# Reading a Binding Site One Replacement at a Time: An Antibody Fv Against a Bacterial DNA-Binding Protein

The target is a DNA-binding protein from bacteria; the sequence shown may be just one of its domains.

Target sequence: MADTAKISDLLEALDRLSPRIPVQIDLWSVREIAAYLKRSDAVVRDRIVAIPDFPPAIRLPTASGIGRGQPLWKARDVIAWAENYQERD

Starting antibody, heavy and light variable domains: VH: QVQLQQPGAELVKPGASVKLSCKASGYNFNTYFMHWVKQRPGRGLEWIGRIFPRLGYTKYNEKFKSKATLTVDKPSSTAYMQLSSLTSEDSAVYYCARDDLFSEFIMDYWGQGTTVTVSS VL: QAVVTQESALTTSPGETVTLTCRSSTGAITTDNLVNWVQEKPDHLFTGLIGGISNRLPGVPARFSGSLIGNKAALTITGAQTEDEAIYFCALFRGELVVFGGGTKLTVL

In silico complex, binder last:
């Protein structure tokens, strides 16, 4: 009983520390794309994002205003793209 | 049981064109790159280019941009390479090779090659 | 344009360890590169061995291993066998382009 109450309290604390962004509005870096596709960061960075129909990147301005930020992608676009590879029949 | 099936030989005349085929089976043809590679005796391997069958998008080695044209026929799962304005320099063995876009393996399965002989 | 260089020929004996190398003219090969090794046996039989730097294709014998040695990619055969007599090519993926090395003829006597 005490162990169950402690586990519940821990799970709630972890949930509060890990804010959830709805996937429909989330932006993913290479790391999140790699986790989703179950591939290495190197394969995503060097091969997958270069595939002709992969969604275009978003590069936000840097705080300095010089150069471009790291690439990000809309999570919903990556998911929709990946689902186009679902086998038929 | 991935297979890439190529004709064994093509005999062609200088100045003509030839269209080489590579018929794929045992996997989803549309979602893997198909590469084409040239081998001349004593010259090793030269990468010609690749095509993405689902979209028909190509990338070529600059050396081959005016020589080779890559196409696919999706219903028959067949990739094609047309070589134009043939000269003796084009006599070689030509391979197709599959590329799994989602892995670190650039060319995991190869056809057995088509030997093109350009003779007058 | 990039030139990828390999030893033209190497000779080894059954049971020995041999290392083939692959060097790029445009810079060091690092863990950020994709390097593949392929084996050519008689009658134009090509078989993929290594992807990335060190990942074996399924079904490839464990005696084949890939690594980095200094600025180069390396293929090591630990305990060479007579059936390993073949030509070995490395391929470097650069900017959507593939560049092959010249190939190493391995003789096993």
């Amino acid at each position: 009983m005490a162990d169950t109450a402690k586990i519940s309290d821990l799970l709630e604390a972890l949930d509060r520390l890990s804010p959830r962004i709805p996937v429909q509005i989330d932006l993913w870096s290479v790391r999140e794309i790699a986790a989703y596709l179950k591939r290495s960061d190197a394969v995503v960075r060097d091969r997958i994002v270069a595939i002709p129909d992969f969604p275009p990147a978003i590069r936000l301005p840097t705080a300095s205003g010089i150069g471009r930020g790291q690439p990000l992608w809309k999570a919903r676009d990556v998911i929709a793209w990946a689902e186009n590879y679902q086998e038929r029949d | 049981q991935v297979q890439l099936q190529q004709p064994g030989a093509e005999l062609v005349k200088p100045g003509a064109s030839v269209k080489l085929s590579c018929k794929a089976s045992g996997y989803n043809f549309n979602t893997y790159f198909m590469h084409w590679v040239k081998q001349r005796p004593g010259r090793g391997l030269e990468w010609i280019g690749r095509i993405f069958p689902r979209l028909g998008y190509t990338k070529y080695n600059e050396k081959f941009k005016s020589k080779a044209t890559l196409t696919v026929d999706k219903p028959s799962s067949t990739a094609y390479m047309q070589l134009s304005s043939l000269t003796s320099e084009d006599s070689a063995v030509y391979y197709c090779a599959r590329d799994d876009l989602f892995s670190e393996f650039i060319m995991d399965y190869w056809g057995q090659g088509t030997t093109v002989t350009v003779s007058s | 344009q990039a030139v990828v260089t390999q030893e033209s020929a190497l000779t080894t004996s059954p049971g020995e360890t041999v290392t083939l190398t692959c060097r790029s003219s445009t810079g060091a090969i690092t863990t950020d590169n994709l390097v593949n090794w392929v084996q050519e046996k008689p009658d134009h039989l090509f078989t993929g061995l290594i992807g990335g730097i060190s990942n074996r294709l399924p079904g490839v014998p464990a005696r084949f291993s890939g690594s980095l040695i200094g600025n180069k990619a390396a293929l090591t055969i630990t305990g060479a066998q007579t059936e390993d007599e073949a030509i070995y090519f490395c391929a470097l993926f650069r900017g959507e382009l593939v560049v092959f090395g010249g190939g190493t003829k391995l003789t096993v006597l």

Every structure and every binding outcome here is computed, not measured, and would need experiments to confirm it. Residues are numbered sequentially along each chain.

## Light L34K

Q: The working design is, for now, the starting antibody. Is light L34K, in the first light-chain loop, predicted to enhance affinity for the target, reduce it, or leave it alone?

A: Neutral, by prediction. The replacement swaps a greasy side chain for a positively charged one, but neither version gives a modelled complex clear enough to assign contacts. The result therefore goes unexplained, and L34 stays.

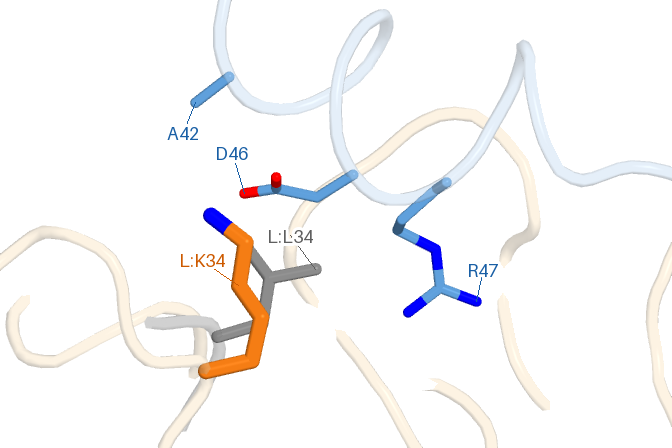
Light L34K beside target residues A42, D46 and R47, with the old side chain in gray, the new one in orange and the target in blue. Only one of the repeated predictions is pictured each time, with dashes for its possible hydrogen bonds; the discussion ignores those that don't recur across predictions.

## Light D32S

Q: How is binding expected to shift, if at all, when light D32 in the same loop becomes serine?

A: It isn't expected to shift noticeably. D32S removes a negative charge and leaves a small polar side chain. The modelled pose is still too uncertain to say what either residue does at the interface, so the working design keeps D32.

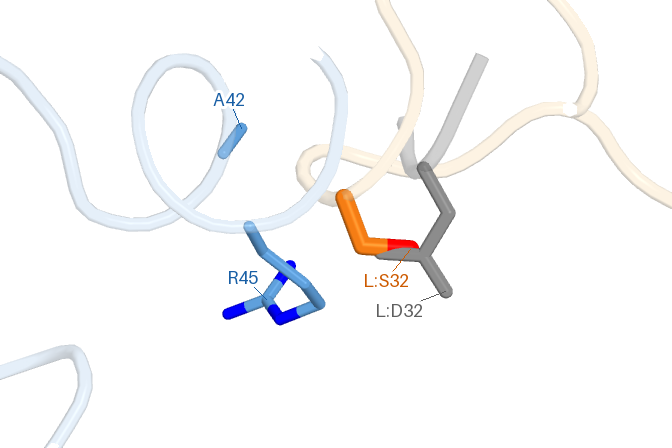
Light D32S, shown near target residues A42 and R45.

## Heavy F29I

Q: Does the design with heavy F29I, in the first heavy-chain loop, bind more tightly than the working design, according to the predictions?

A: No, predicted binding is essentially unchanged. An aromatic side chain gives way to a smaller, still greasy one. No contact can be assigned with confidence before or after, so there is nothing to tie the result to. F29 stays.

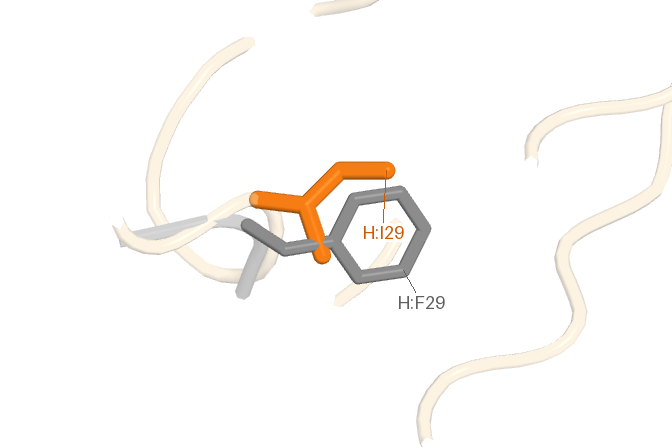
Heavy F29I, with no target residue close enough to be drawn.

## Heavy L101R, heavy F105L and light D32T

Q: True or false: combining heavy L101R and heavy F105L, both in the third heavy-chain loop, with light D32T would impair recognition of the target?

A: True, as far as the model can tell: predicted binding is worse. L101R puts a charge where there was a greasy side chain, F105L removes an aromatic ring, and D32T removes a negative charge. With no dependable pose and three replacements made together, the loss can't be pinned on any one of them. None is kept.

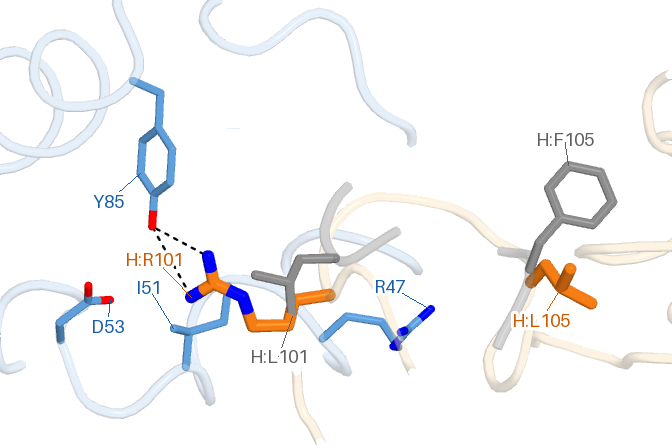
Heavy L101R and heavy F105L, with target residues R47, I51, D53 and Y85.

## Heavy N28S

Q: Would you class heavy N28S, in the first heavy-chain loop, as enhancing, reducing or neutral for predicted affinity?

A: Neutral. One uncharged polar side chain replaces another, slightly larger one. That modest change may be why little happens, though the uncertain pose shows no contact to support the idea. N28 stays.

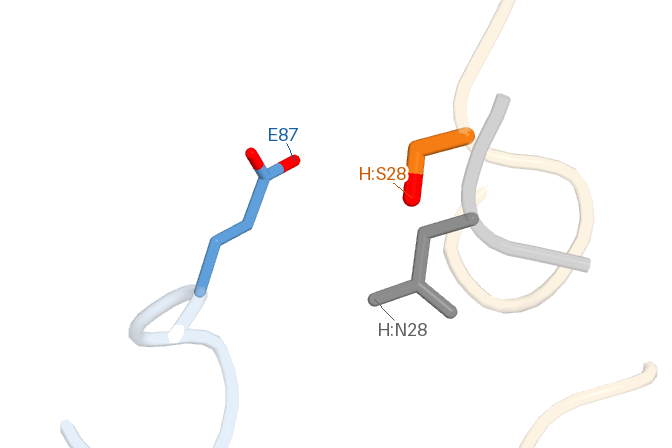
Heavy N28S near target residue E87.

## Light R94I

Q: Which way is binding predicted to move when light R94, in the third light-chain loop, becomes isoleucine?

A: Upward, by a plain margin. R94's role beforehand is unclear, and I94 makes no lasting contact with the target in the new model. The gain therefore doesn't come from a visible new contact. One possible reason is the loss of a positive charge near a target surface that has several arginines of its own. I94 is carried forward into the working design.

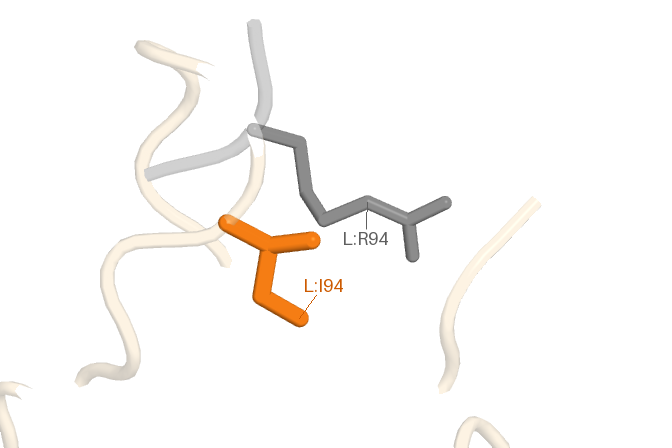
Light R94I, with no target residue close enough to be drawn.

## Heavy Y57G, heavy S103D and light E96P

Q: Does the design with heavy Y57G, heavy S103D and light E96P bind the target more tightly than the working design in the predictions?

A: No; predicted binding is weaker. In the working design, heavy Y57 lies against the target's I51 and P52, the backbone of heavy S103 hydrogen-bonds to R47, and light E96 rests against A50. After the replacements, none of these contacts can be placed with confidence. Glycine has no side chain to replace the tyrosine's contact, which may contribute, but the three effects can't be separated. All three are dropped.

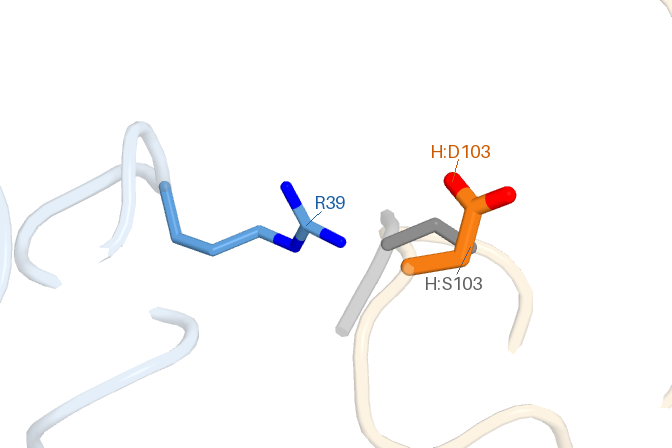
Heavy S103D near target residue R39.

## Light D32S, on the updated design

Q: True or false: with light I94 in place, light D32S would now impair recognition of the target?

A: Not true, by prediction; recognition holds steady. D32 hydrogen-bonds to the target's R45 through its backbone, and S32 does the same. Since the side chain isn't making that bond, changing it probably matters little. D32 stays.

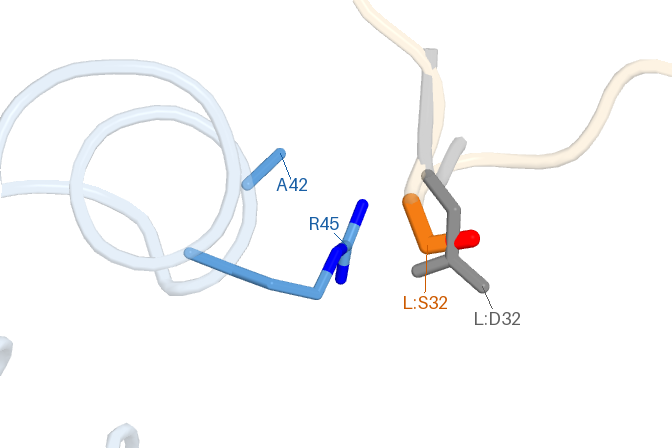
Light D32S on the updated design, with target residues A42 and R45.

## Heavy R54G, heavy L101V and heavy I106P

Q: Is the combination of heavy R54G, heavy L101V and heavy I106P predicted to be affinity-enhancing, affinity-reducing or neutral?

A: Affinity-reducing, and by a large margin. The side chain of R54 hydrogen-bonds to the backbone of the target's N84 and also lies against N84 and Y85. L101 nestles against R47, I48 and I51, while I106 only grazes R47. None of these contacts can be placed confidently afterward. Glycine can't supply the arginine's side-chain bond, a likely part of the loss, but the design doesn't isolate it. The working design is unchanged.

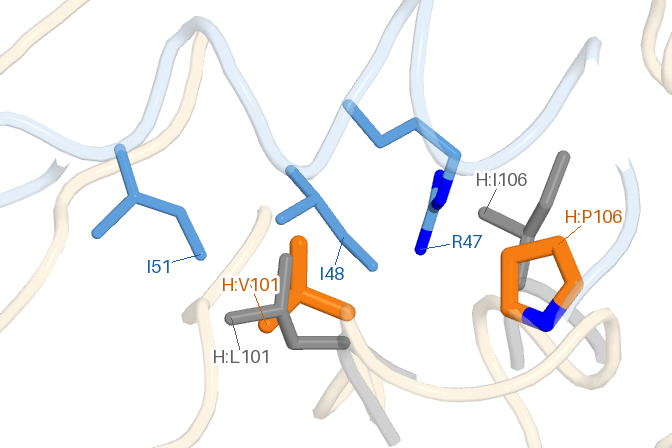
Heavy L101V and heavy I106P, with target residues R47, I48 and I51.

## Light G95N

Q: How does predicted binding respond when light G95, in the third light-chain loop, becomes asparagine?

A: It barely responds. Neither G95 nor N95 keeps a lasting contact with the target, which fits a neutral result. G95 stays.

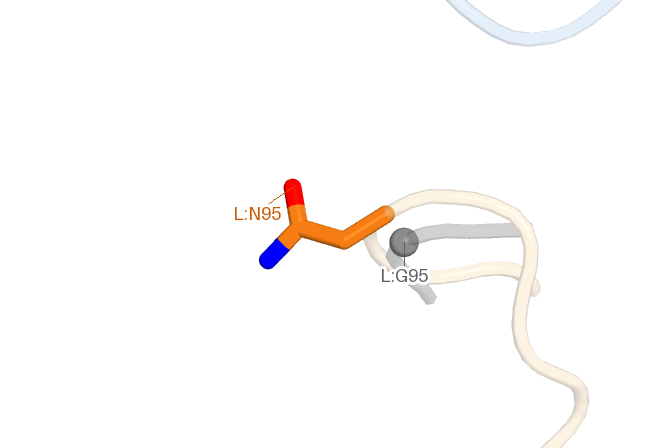
Light G95N, with no target residue close enough to be drawn.

## Light F93L

Q: Does light F93L give a design that is predicted to bind more tightly than the working design?

A: Yes, far more tightly. F93 lies against the target's D46 and R47; L93 keeps only the R47 contact. Elsewhere, heavy F33 gains contact with R47 and heavy F52 with I51, while heavy R54 no longer rests against N84. Perhaps the smaller leucine lets the heavy chain settle closer. L93 joins the working design.

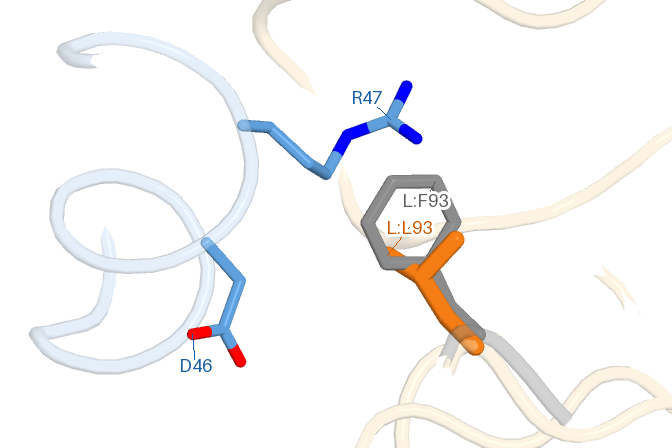
Light F93L, with target residues D46 and R47.

## Heavy F29I, on the updated design

Q: True or false: heavy F29I would impair recognition now that light L93 is in place?

A: Not true; predicted recognition stays about level. Neither F29 nor I29 has a lasting contact with the target, so there is little at the interface to disturb. F29 stays.

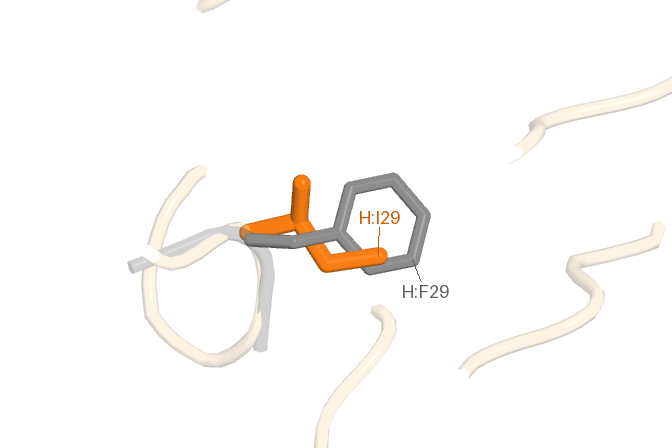
Heavy F29I on the updated design, with no target residue close enough to be drawn.

## Heavy N28Q, heavy F33Y and heavy L101I

Q: Would you expect heavy N28Q, heavy F33Y and heavy L101I together to enhance affinity, reduce it or do neither?

A: The model expects a large reduction. Q28 rests more firmly on the target's E87 than N28 did, but F33 gives up its contacts with R47 and I51 for a light touch on I51 and P52. L101 loses its backbone hydrogen bond to R47 and its contacts with R47 and I48, leaving only I51. A new salt bridge from heavy R54 to D53 doesn't rescue the design. Tyrosine's added polar group may suit this greasy spot poorly, but the blame remains shared. None is kept.

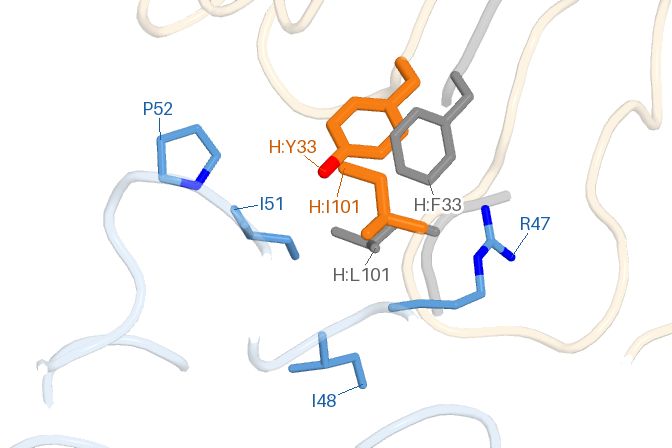
Heavy L101I and heavy F33Y, with target residues R47, I48, I51 and P52.

## Heavy L55M

Q: What happens to predicted binding when heavy L55, in the second heavy-chain loop, becomes methionine?

A: It drops sharply, and here a single replacement is responsible. L55 sits against the target's D53, whereas M55 sits against P52. Nearby, heavy R54 gains a salt bridge with D53 but loses its hydrogen bond to the backbone of N84. Methionine's longer, more flexible side chain may disturb this neighborhood. L55 stays.

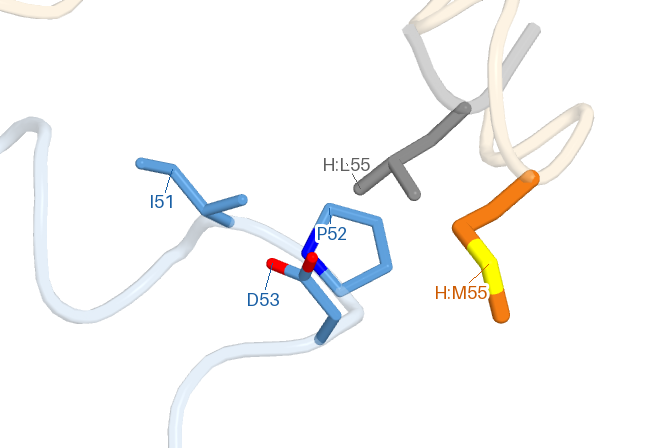
Heavy L55M, with target residues I51, P52 and D53.

## Heavy G56V, light T31N and light L57V

Q: Does the design with heavy G56V, light T31N and light L57V outbind the working design in the predictions?

A: Yes, by a plain margin. Yet none of the three positions has a lasting contact with the target before or after, so the contacts don't explain the gain, and nothing shows which replacement matters. All three are carried forward together.

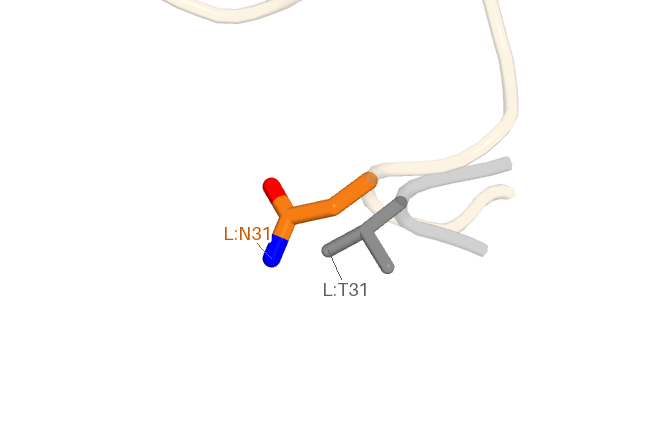
Light T31N, with no target residue close enough to be drawn.

## Heavy F33Y, heavy L55M and light L93I

Q: True or false: heavy F33Y, heavy L55M and light L93I together would impair recognition of the target?

A: True, and severely, by prediction. Y33 only skims the target's A50, I51 and P52, where F33 sat firmly on R47 and I51. M55 and I93 keep the contacts of the residues they replace, but heavy L101 loses R47 and I48, and heavy Y57 loses I51. L55M was already harmful alone on an earlier working design, so it may well contribute; the other two aren't isolated. The working design stands.

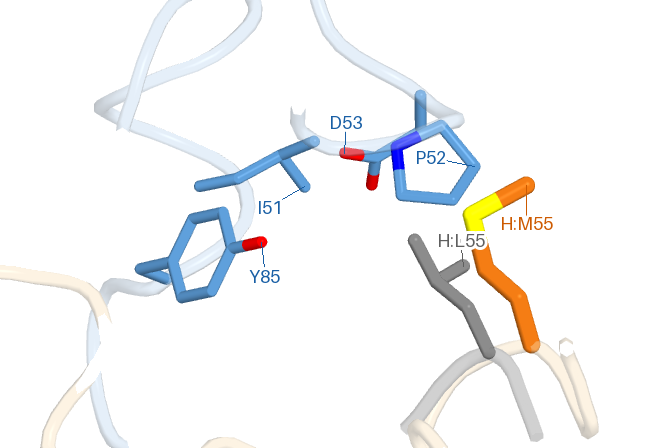
Heavy L55M, with target residues I51, P52, D53 and Y85.

## Heavy N28S, on the updated design

Q: Is heavy N28S predicted to enhance, reduce or leave affinity unchanged in this newer setting?

A: It leaves affinity about the same. Both N28 and S28 only brush the target's E87, so there is little contact to win or lose. N28 stays.

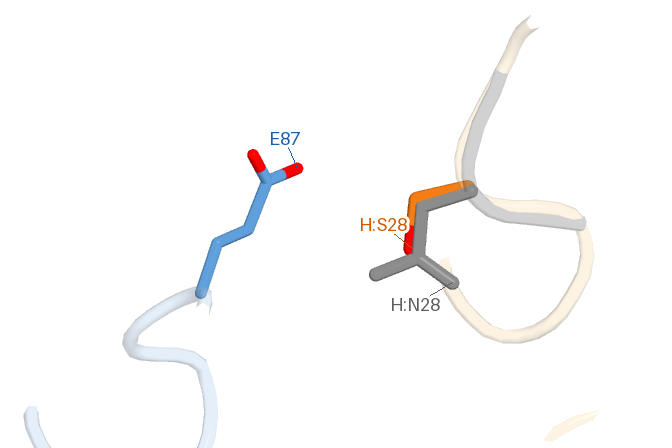
Heavy N28S on the updated design, near target residue E87.

## Light D32S, once more

Q: Does predicted binding shift when light D32S is made on the current working design?

A: Not appreciably. The backbone hydrogen bond to the target's R45 is present with either residue, again suggesting that the side chain matters little here. D32 stays.

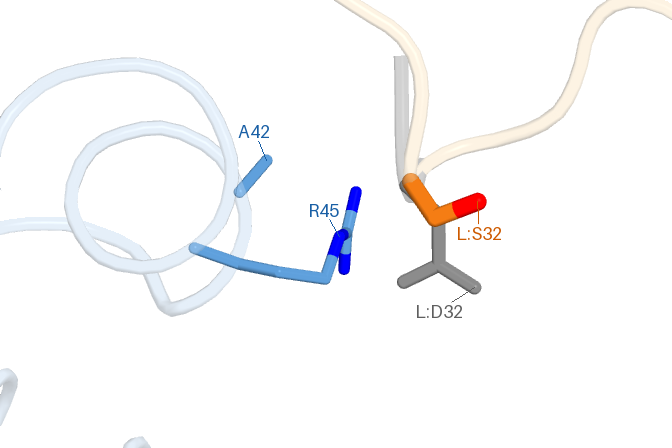
Light D32S on the current working design, with target residues A42 and R45.

## The best design

The best design overall carries light R94I, light F93L, heavy G56V, light T31N and light L57V. It is predicted to bind far better than the starting antibody, with moderate confidence in its modelled interface.

Final antibody, heavy and light variable domains: VH: QVQLQQPGAELVKPGASVKLSCKASGYNFNTYFMHWVKQRPGRGLEWIGRIFPRLVYTKYNEKFKSKATLTVDKPSSTAYMQLSSLTSEDSAVYYCARDDLFSEFIMDYWGQGTTVTVSS VL: QAVVTQESALTTSPGETVTLTCRSSTGAITNDNLVNWVQEKPDHLFTGLIGGISNRVPGVPARFSGSLIGNKAALTITGAQTEDEAIYFCALLIGELVVFGGGTKLTVL

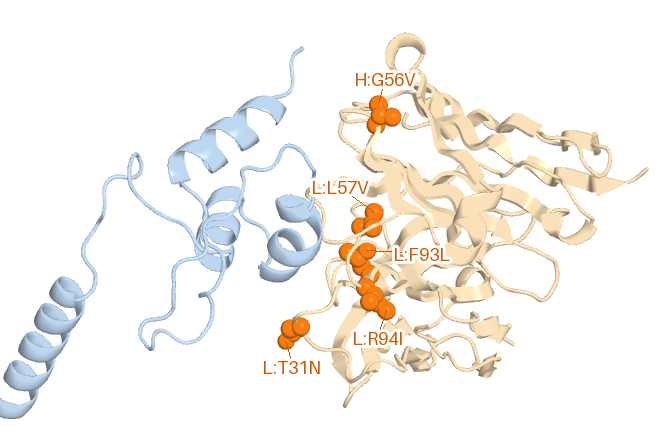
The whole final complex, with the target in pale blue, the binder in pale orange and the side chains that differ from the start as orange spheres.

## What this target wants from a binder

The predictions favor a heavy chain that covers the target's I48, I51 and P52 with greasy and aromatic side chains. F33, F52, L55, Y57 and L101 do this work. L55 has the clearest support, since methionine there is predicted to be harmful by itself. Keeping F33 and L101 is also favored, though their replacements were tested only in combinations.

Around that patch, polar contacts matter. Heavy R54 reaches the backbone of N84, heavy D99 forms a salt bridge with R47, and heavy E104 hydrogen-bonds to S40. Keeping R54 looks prudent, though its loss was never tested alone.

On the light chain, leucine at 93 is favored over phenylalanine, and isoleucine at 94 over arginine. Position 32 tolerates serine, probably because its backbone makes the contact; threonine there appeared only in a losing combination. Heavy 28 and 29 and light 95 tolerate the single replacements tried, so they offer little leverage.

What to avoid, then, is trimming or reshaping the heavy chain's central contacts, or assuming that a new salt bridge makes up for losing them. And because some predicted gains come from positions that don't touch the target, contacts alone are an incomplete guide.